Engineer: The target is a TipAS antibiotic-recognition domain-containing protein: MAAGTPVADPAVQAEMDTHYQSVRRFRTPNAAAYKGLGRTYVEDPQFRSNYDKIADGLAAYQRDAMDAYADTRLS

The starting nanobody, numbered sequentially, is: QVQLQESGGGLVQPGGSLRLSCAASGTLFFLLALGWYRQAPGKERELVASIDPLGRTEYAESVEGRFTISRDNVKNTLYLQMNSLKPEDTAMYYCRDEVRESWGQGTQVTVSS

Structure prediction before any mutation:
């Protein structure tokens, strides 16, 4: 799933498109706003803990994948 | 593809509480926007509550303050806590993957004196 696969990998970015479509149902973020949402995963202790329970390092990986998505698809 | 299975419905008195669960099978639950919908006989399905991957929520006006949507991304489970139940809450309740527009099979909630 996340371990070892670069965030820019097309399969990972397709997964981030699903995440983006889910997020934009609430409000459509621009590139900066999407990156800001990505920081929540690592900067909020509850988010970080909950996501790292799913898979080791997932919170930081999610943030990095969202950054890559914003840079390539939203800018 | 996500498969969804609702549970937790039943018969409850007015003013009572009930918690619905929606178990999802799939490795990408944490990426999804999810919702609870309900359908009373002879009526269209209506949105009850939705939640996105960041935990941001929306509620139908008729249930706001009484119902709480939540999610557990480790257990791949969506919840609906229903408090202060009224007879008009009687319906079949469904969970939904909001992006792919797929549905569970439903769980019946009946509120009667």
């Amino acid at each position: 799933m996340a371990a070892g696969t670069p965030v820019a990998d097309p399969a990972v970015q397709a997964e981030m498109d699903t995440h983006y479509q889910s997020v934009r149902r609430f409000r459509t973020p621009n590139a900066a706003a999407y990156k800001g949402l990505g920081r929540t995963y690592v900067e909020d202790p509850q988010f970080r803990s909950n996501y790292d329970k799913i898979a080791d390092g997932l919170a930081a990986y999610q943030r990095d994948a969202m950054d890559a998505y914003a840079d390539t698809r939203l800018s | 593809q996500v498969q969804l299975q609702e549970s937790g419905g039943g018969l409850v008195q007015p003013g009572g509480s009930l918690r619905l669960s929606c178990a999802a099978s799939g490795t990408l639950f944490f990426l999804l926007a999810l919702g609870w919908y309900r359908q009373a006989p002879g009526k269209e399905r209506e949105l009850v509550a939705s939640i996105d991957p960041l935990g941001r929520t929306e509620y139908a006006e008729s249930v706001e303050g009484r119902f709480t949507i939540s999610r557990d991304n480790v257990k791949n489970t969506l919840y609906l806590q229903m408090n202060s139940l009224k007879p008009e809450d009687t319906a079949m309740y469904y969970c939904r993957d909001e992006v792919r527009e797929s549905w569970g099979q439903g769980t019946q909630v009946t509120v009667s004196s």

Analyst: Every structure and binding effect here is a prediction, however plausible, and none is measured.

Engineer: Before I order Asp52→Gln/Leu54→Met, does it hurt binding?

Analyst: Yes, predicted binding suffers badly, and no reliable pose emerges. In CDR2, Asp52 only grazes the target, while Leu54 nestles against target Leu37, Tyr41 and Phe47. Flexible methionine may fit that hydrophobic patch poorly, but either mutation could be responsible.

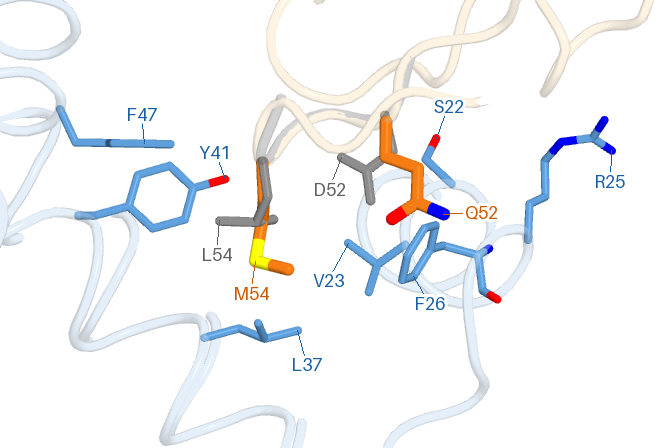
Asp52→Gln/Leu54→Met overlaid on the template pose near target Phe26 and Tyr41, with old side chains gray, new ones orange and target residues blue. Dashes in these pictures mark polar contacts in a single prediction; the text follows the consensus of the predictions, so the two can differ.

Engineer: With Phe30→Leu/Val99→Ile, does the binder become less sticky?

Analyst: Yes, far less in the prediction, with no dependable pose. CDR1's Phe30 lies against target Met1, Tyr51, Ile54 and Leu58, and CDR3's Val99 against target Gln21 and Ser22. One side chain shrinks and the other grows, and their effects can't be separated here.

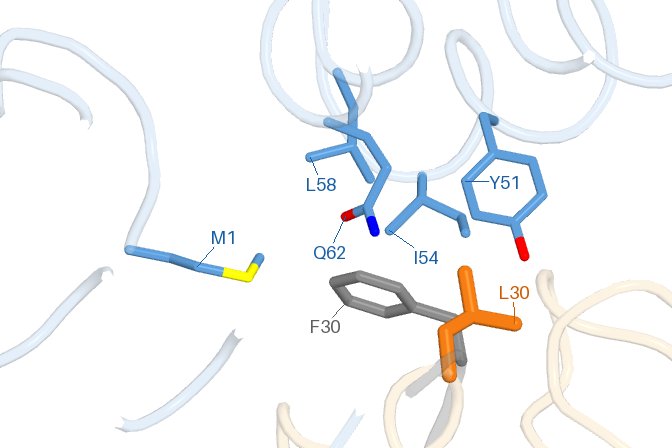
Phe30→Leu overlaid on the template pose near target Tyr51, Ile54 and Leu58.

Engineer: Judge Ala33→Asp/Gly55→Glu: does binding drop?

Analyst: Yes, modelled binding drops steeply and the placement becomes uncertain. CDR1's Ala33 sits against target Ser22, with a backbone hydrogen bond to it, while CDR2's Gly55 has no steady contact. Aspartate may crowd that close approach, or losing glycine may strain its loop.

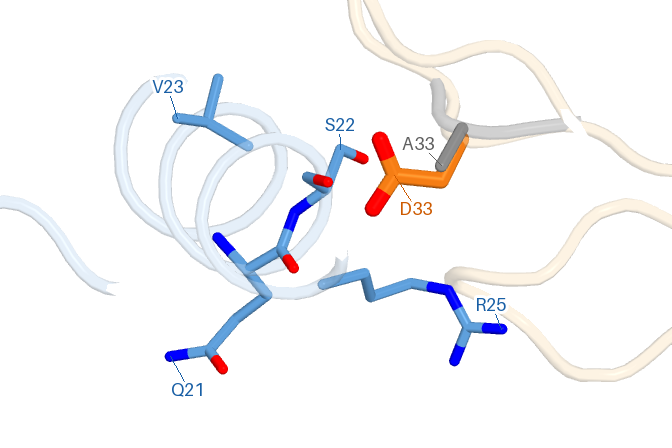
Ala33→Asp overlaid on the template pose near target Ser22 and Arg25.

Engineer: True or false: Leu31→Asp/Asp52→Glu binds less tightly than the template.

Analyst: True, it is predicted to bind far less tightly, without a convincing pose. CDR1's Leu31 contacts target Glu15 and His19, so aspartate could be repelled by Glu15. The longer acid at binder position 52 may also contribute.

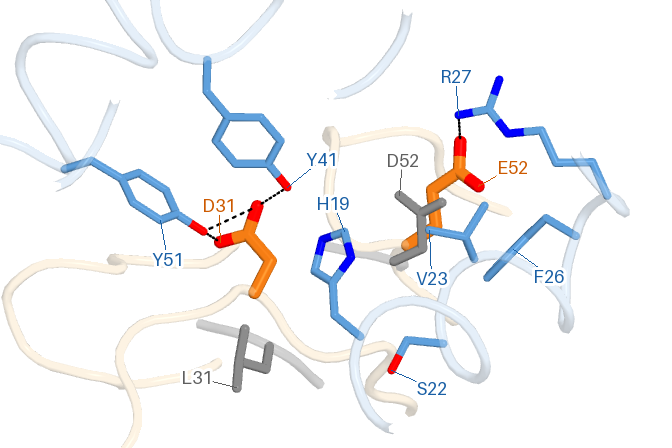
Leu31→Asp/Asp52→Glu near target His19, Ser22 and Phe26.

Engineer: Give me a call on Arg56→Lys: keep, cut, or indifferent?

Analyst: Keep; predicted binding improves, making this the template. In CDR2, lysine retains contact with target Phe26 but gives up arginine's hydrogen bond to the target's Val23 backbone. Binder Asp52 gains a salt bridge to target Arg27, binder Leu28 and Leu31 reach target Met1 and Met16 respectively, and binder Arg96 no longer sits near the like-charged target Arg25. These indirect shifts may explain the gain.

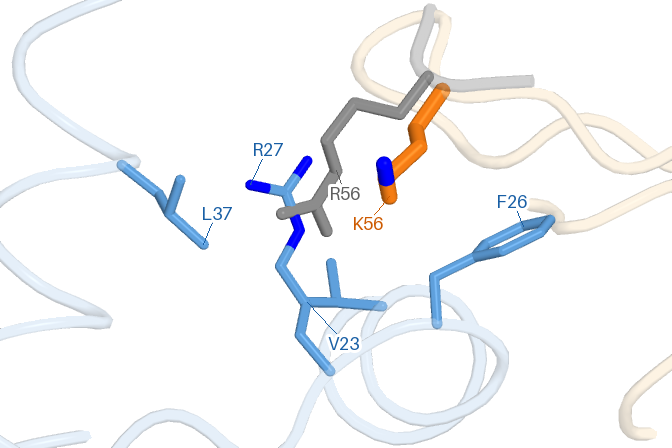
Arg56→Lys near target Val23, Phe26 and Arg27.

Engineer: Before Glu58→Ser goes on the order sheet, does it hurt?

Analyst: Yes, computed binding suffers severely, leaving no trustworthy pose. CDR2's Glu58 forms a salt bridge with target Arg25 and leans on target Phe26. Serine probably lacks the reach, as well as the charge, to replace it.

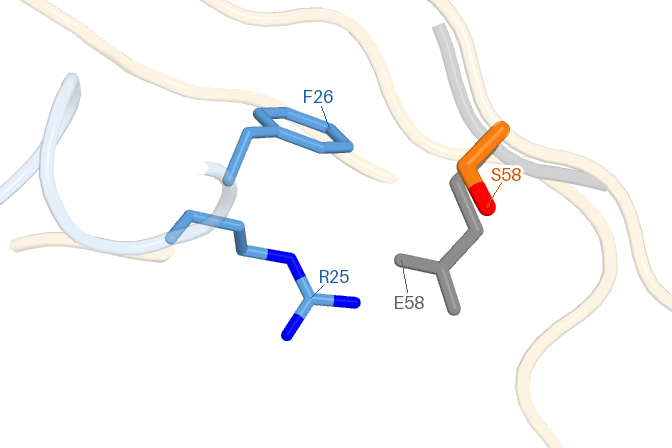
Glu58→Ser overlaid on the template pose beside target Arg25 and Phe26.

Engineer: Does Ala33→Val make the binder less sticky?

Analyst: Yes, it is expected to be much less sticky, and its position is unresolved. A branched side chain may push the binder's backbone away from its hydrogen bond with target Ser22.

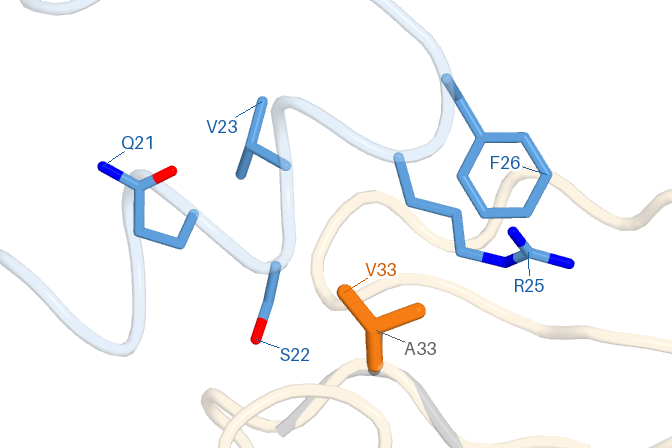
Ala33→Val overlaid on the template pose near target Ser22 and Arg25.

Engineer: Judge Pro53→Ser: does binding drop?

Analyst: Yes, sharply in the prediction, with no settled pose. CDR2's Pro53 rests against target His19 and Ser22, and its backbone hydrogen-bonds to target Tyr51. Serine removes the ring, which probably both fills that space and stiffens the loop.

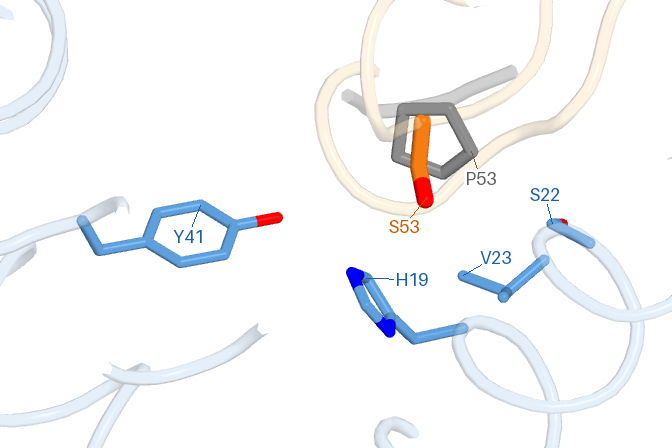
Pro53→Ser overlaid on the template pose near target His19 and Ser22.

Engineer: True or false: Asp52→Trp binds less tightly than the template.

Analyst: True; predicted binding is far weaker and no credible complex forms. Asp52 now touches target Phe26 and pairs with target Arg27. Tryptophan removes the charge and adds bulk that may not fit.

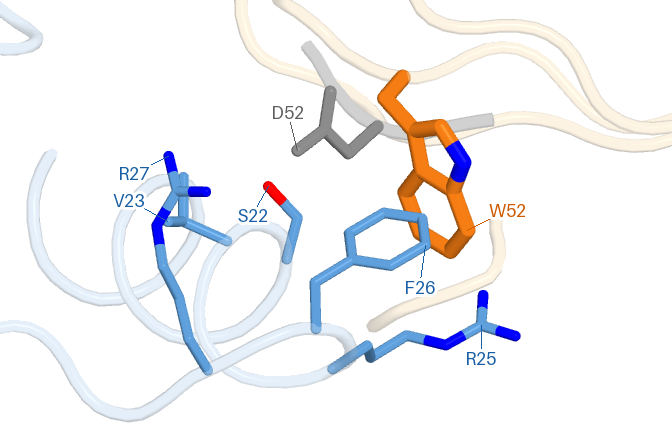
Asp52→Trp near target Phe26 and Arg27.

Engineer: Your call on Ala33→Asp/Val99→Ile: keep, cut, or indifferent?

Analyst: Cut; modelled binding worsens greatly and the docking is unreliable. Both mutations enlarge side chains that meet target Ser22, so crowding is plausible, though neither is isolated.

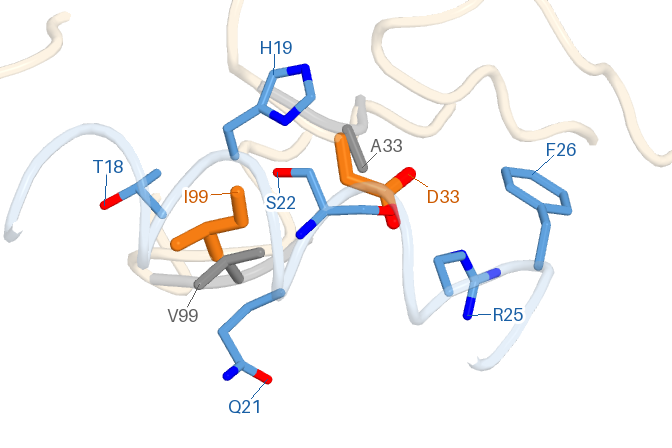
Ala33→Asp/Val99→Ile overlaid on the template pose near target Gln21 and Ser22.

Engineer: Before I order Pro53→Leu, does it hurt binding?

Analyst: Yes, predicted binding suffers heavily, with no clear pose. Hydrophobic leucine does no more to rescue this position than polar serine, suggesting that proline's shape or rigidity is what suits target His19 and Ser22.

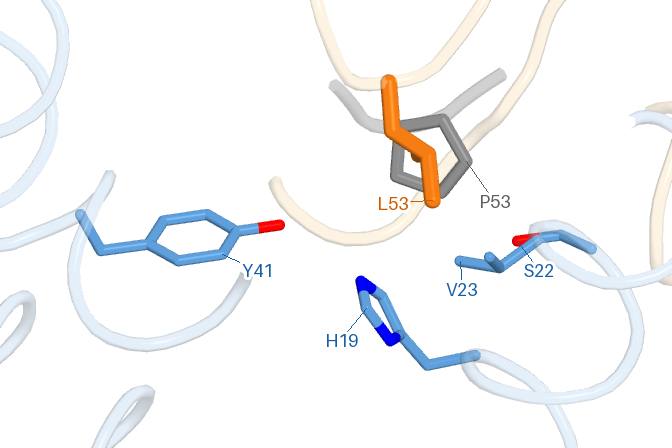
Pro53→Leu near target His19, Ser22 and Tyr41.

Engineer: With Lys56→Ile, is the binder less sticky?

Analyst: No, about equally sticky as computed, so lysine stays. Isoleucine still touches target Phe26, although binder Leu28 loses target Met1. Position 56 appears to need no positive charge.

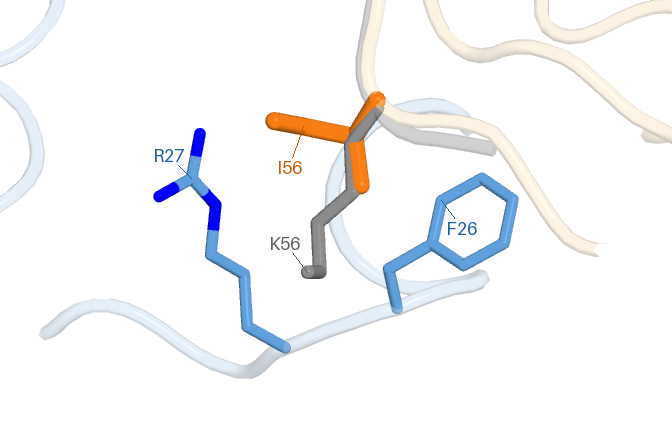
Lys56→Ile beside target Phe26 and Arg27.

Engineer: Judge Leu31→Ser: does binding drop?

Analyst: Yes, predicted binding plunges. Serine keeps the contact with target His19 and the backbone bond to target Ser22, and even hydrogen-bonds to target Glu15, but loses leucine's packing against target Glu15 and Met16. Binder Phe30, Pro53 and Glu58 also lose interactions, with target Ile54, Tyr51 and Arg25 respectively. Leucine's nonpolar bulk seems to steady the wider interface.

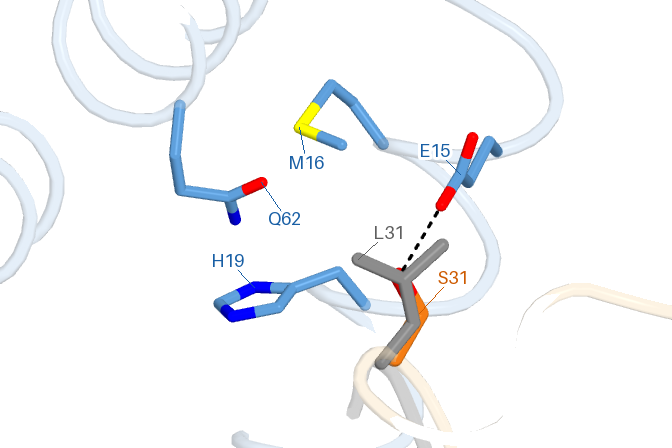
Leu31→Ser near target Glu15, Met16 and His19.

Engineer: True or false: Leu28→Ala binds less tightly than the template.

Analyst: False; predicted binding is roughly equal, and the template stands. This CDR1 position loses its contacts with target Met1 and Glu15, so they seem dispensable. Binder Glu58's salt bridge also disappears, hinting that its earlier replacement by serine cost more than that bridge.

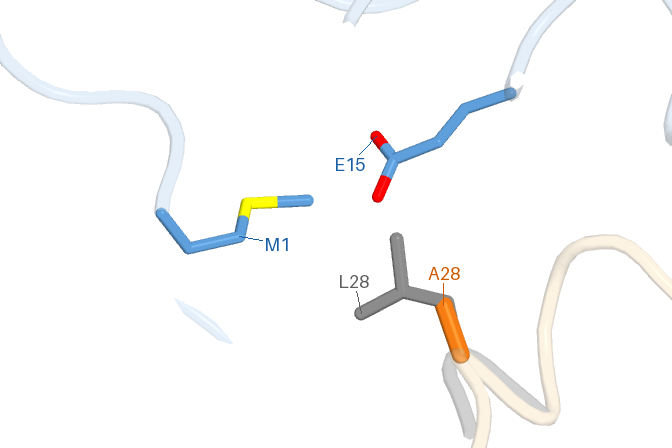
Leu28→Ala near target Met1 and Glu15.

Engineer: And Phe30→Leu alone: keep, cut, or indifferent?

Analyst: Keep; modelled binding improves, and this becomes the template. Leucine stays against target Tyr51 but leaves target Met1, Ile54 and Leu58. Binder Pro53 and framework Asn73 lose their hydrogen bonds to target Tyr51, so the contacts don't explain the gain. Suspicion for the earlier Phe30→Leu/Val99→Ile result shifts toward Val99→Ile, although the template differed then.

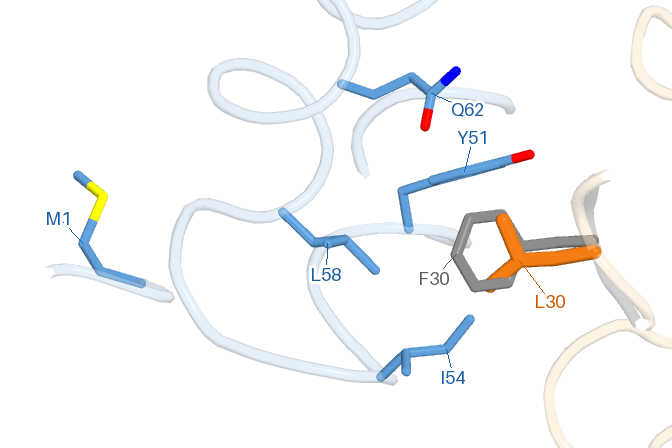
Phe30→Leu near target Tyr51, Ile54 and Leu58.

Engineer: Before I add Leu28→Phe to the order, does it hurt?

Analyst: Yes, predicted binding suffers, so leucine stays. The ring touches target Glu15 just as leucine does, while binder Ala33 loses a contact with target Arg25. Extra bulk may nudge CDR1 without gaining a partner.

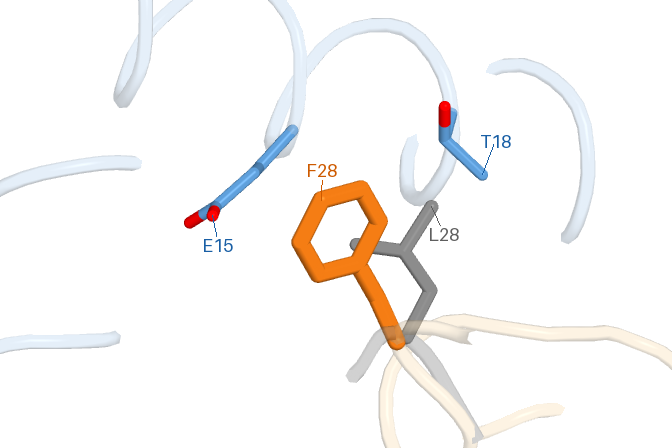
Leu28→Phe near target Glu15 and Thr18.

Engineer: With Lys56→Met/Glu98→Asp, does the binder become less sticky?

Analyst: No, it is predicted to become stickier, and both mutations stay. Methionine lies against target Phe26 and now Arg27, where a neutral chain may suit better than a positive one. CDR3's Asp98 keeps the salt bridge to target Arg25 but loses glutamate's packing there. Binder Leu31 and framework Val74 gain contacts with target Met1 and Lys53 respectively. Neither mutation can be credited alone.

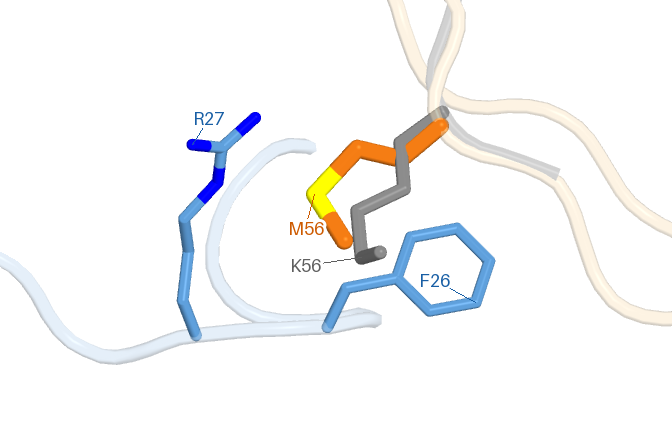
Lys56→Met beside target Phe26 and Arg27.

Engineer: Which design is best overall?

Analyst: That last one, carrying Phe30→Leu/Arg56→Met/Glu98→Asp relative to the start. Its predicted binding is far better, with a confidently modelled interface: QVQLQESGGGLVQPGGSLRLSCAASGTLFLLLALGWYRQAPGKERELVASIDPLGMTEYAESVEGRFTISRDNVKNTLYLQMNSLKPEDTAMYYCRDDVRESWGQGTQVTVSS

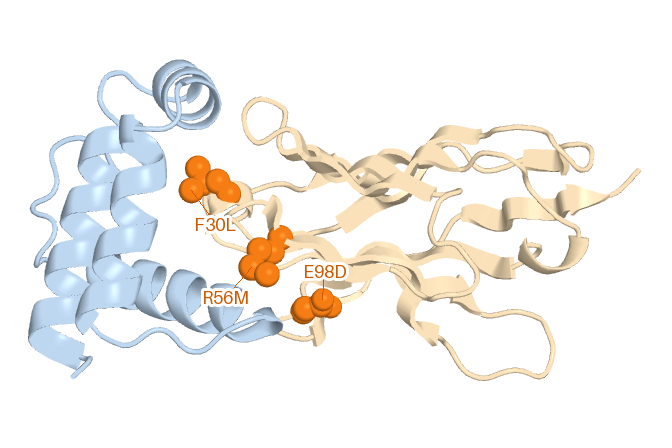
The final complex, with the target pale blue, the binder pale orange and side chains changed from the start as orange spheres.

Engineer: What does this target want from a binder?

Analyst: The predictions favor a close fit along the target helix bearing His19 and Ser22, with nonpolar Leu31, small Ala33 and rigid Pro53 on the binder. Val99 is best left alone, though it never changes in isolation. The same caveat applies to binder Leu54, which covers the hydrophobic patch of target Leu37, Tyr41 and Phe47. At binder position 30, leucine is preferred to phenylalanine against target Tyr51.

Around target Arg25, Phe26 and Arg27, the predictions favor acids at binder positions 52, 58 and 98, and a side chain at 56 that can lie against Phe26 without needing a charge. They argue against enlarging binder position 33, putting bulky aromatics at 28 or 52, replacing Pro53, shortening Glu58 to serine, or trading Leu31 for a small polar residue, even one that adds a hydrogen bond.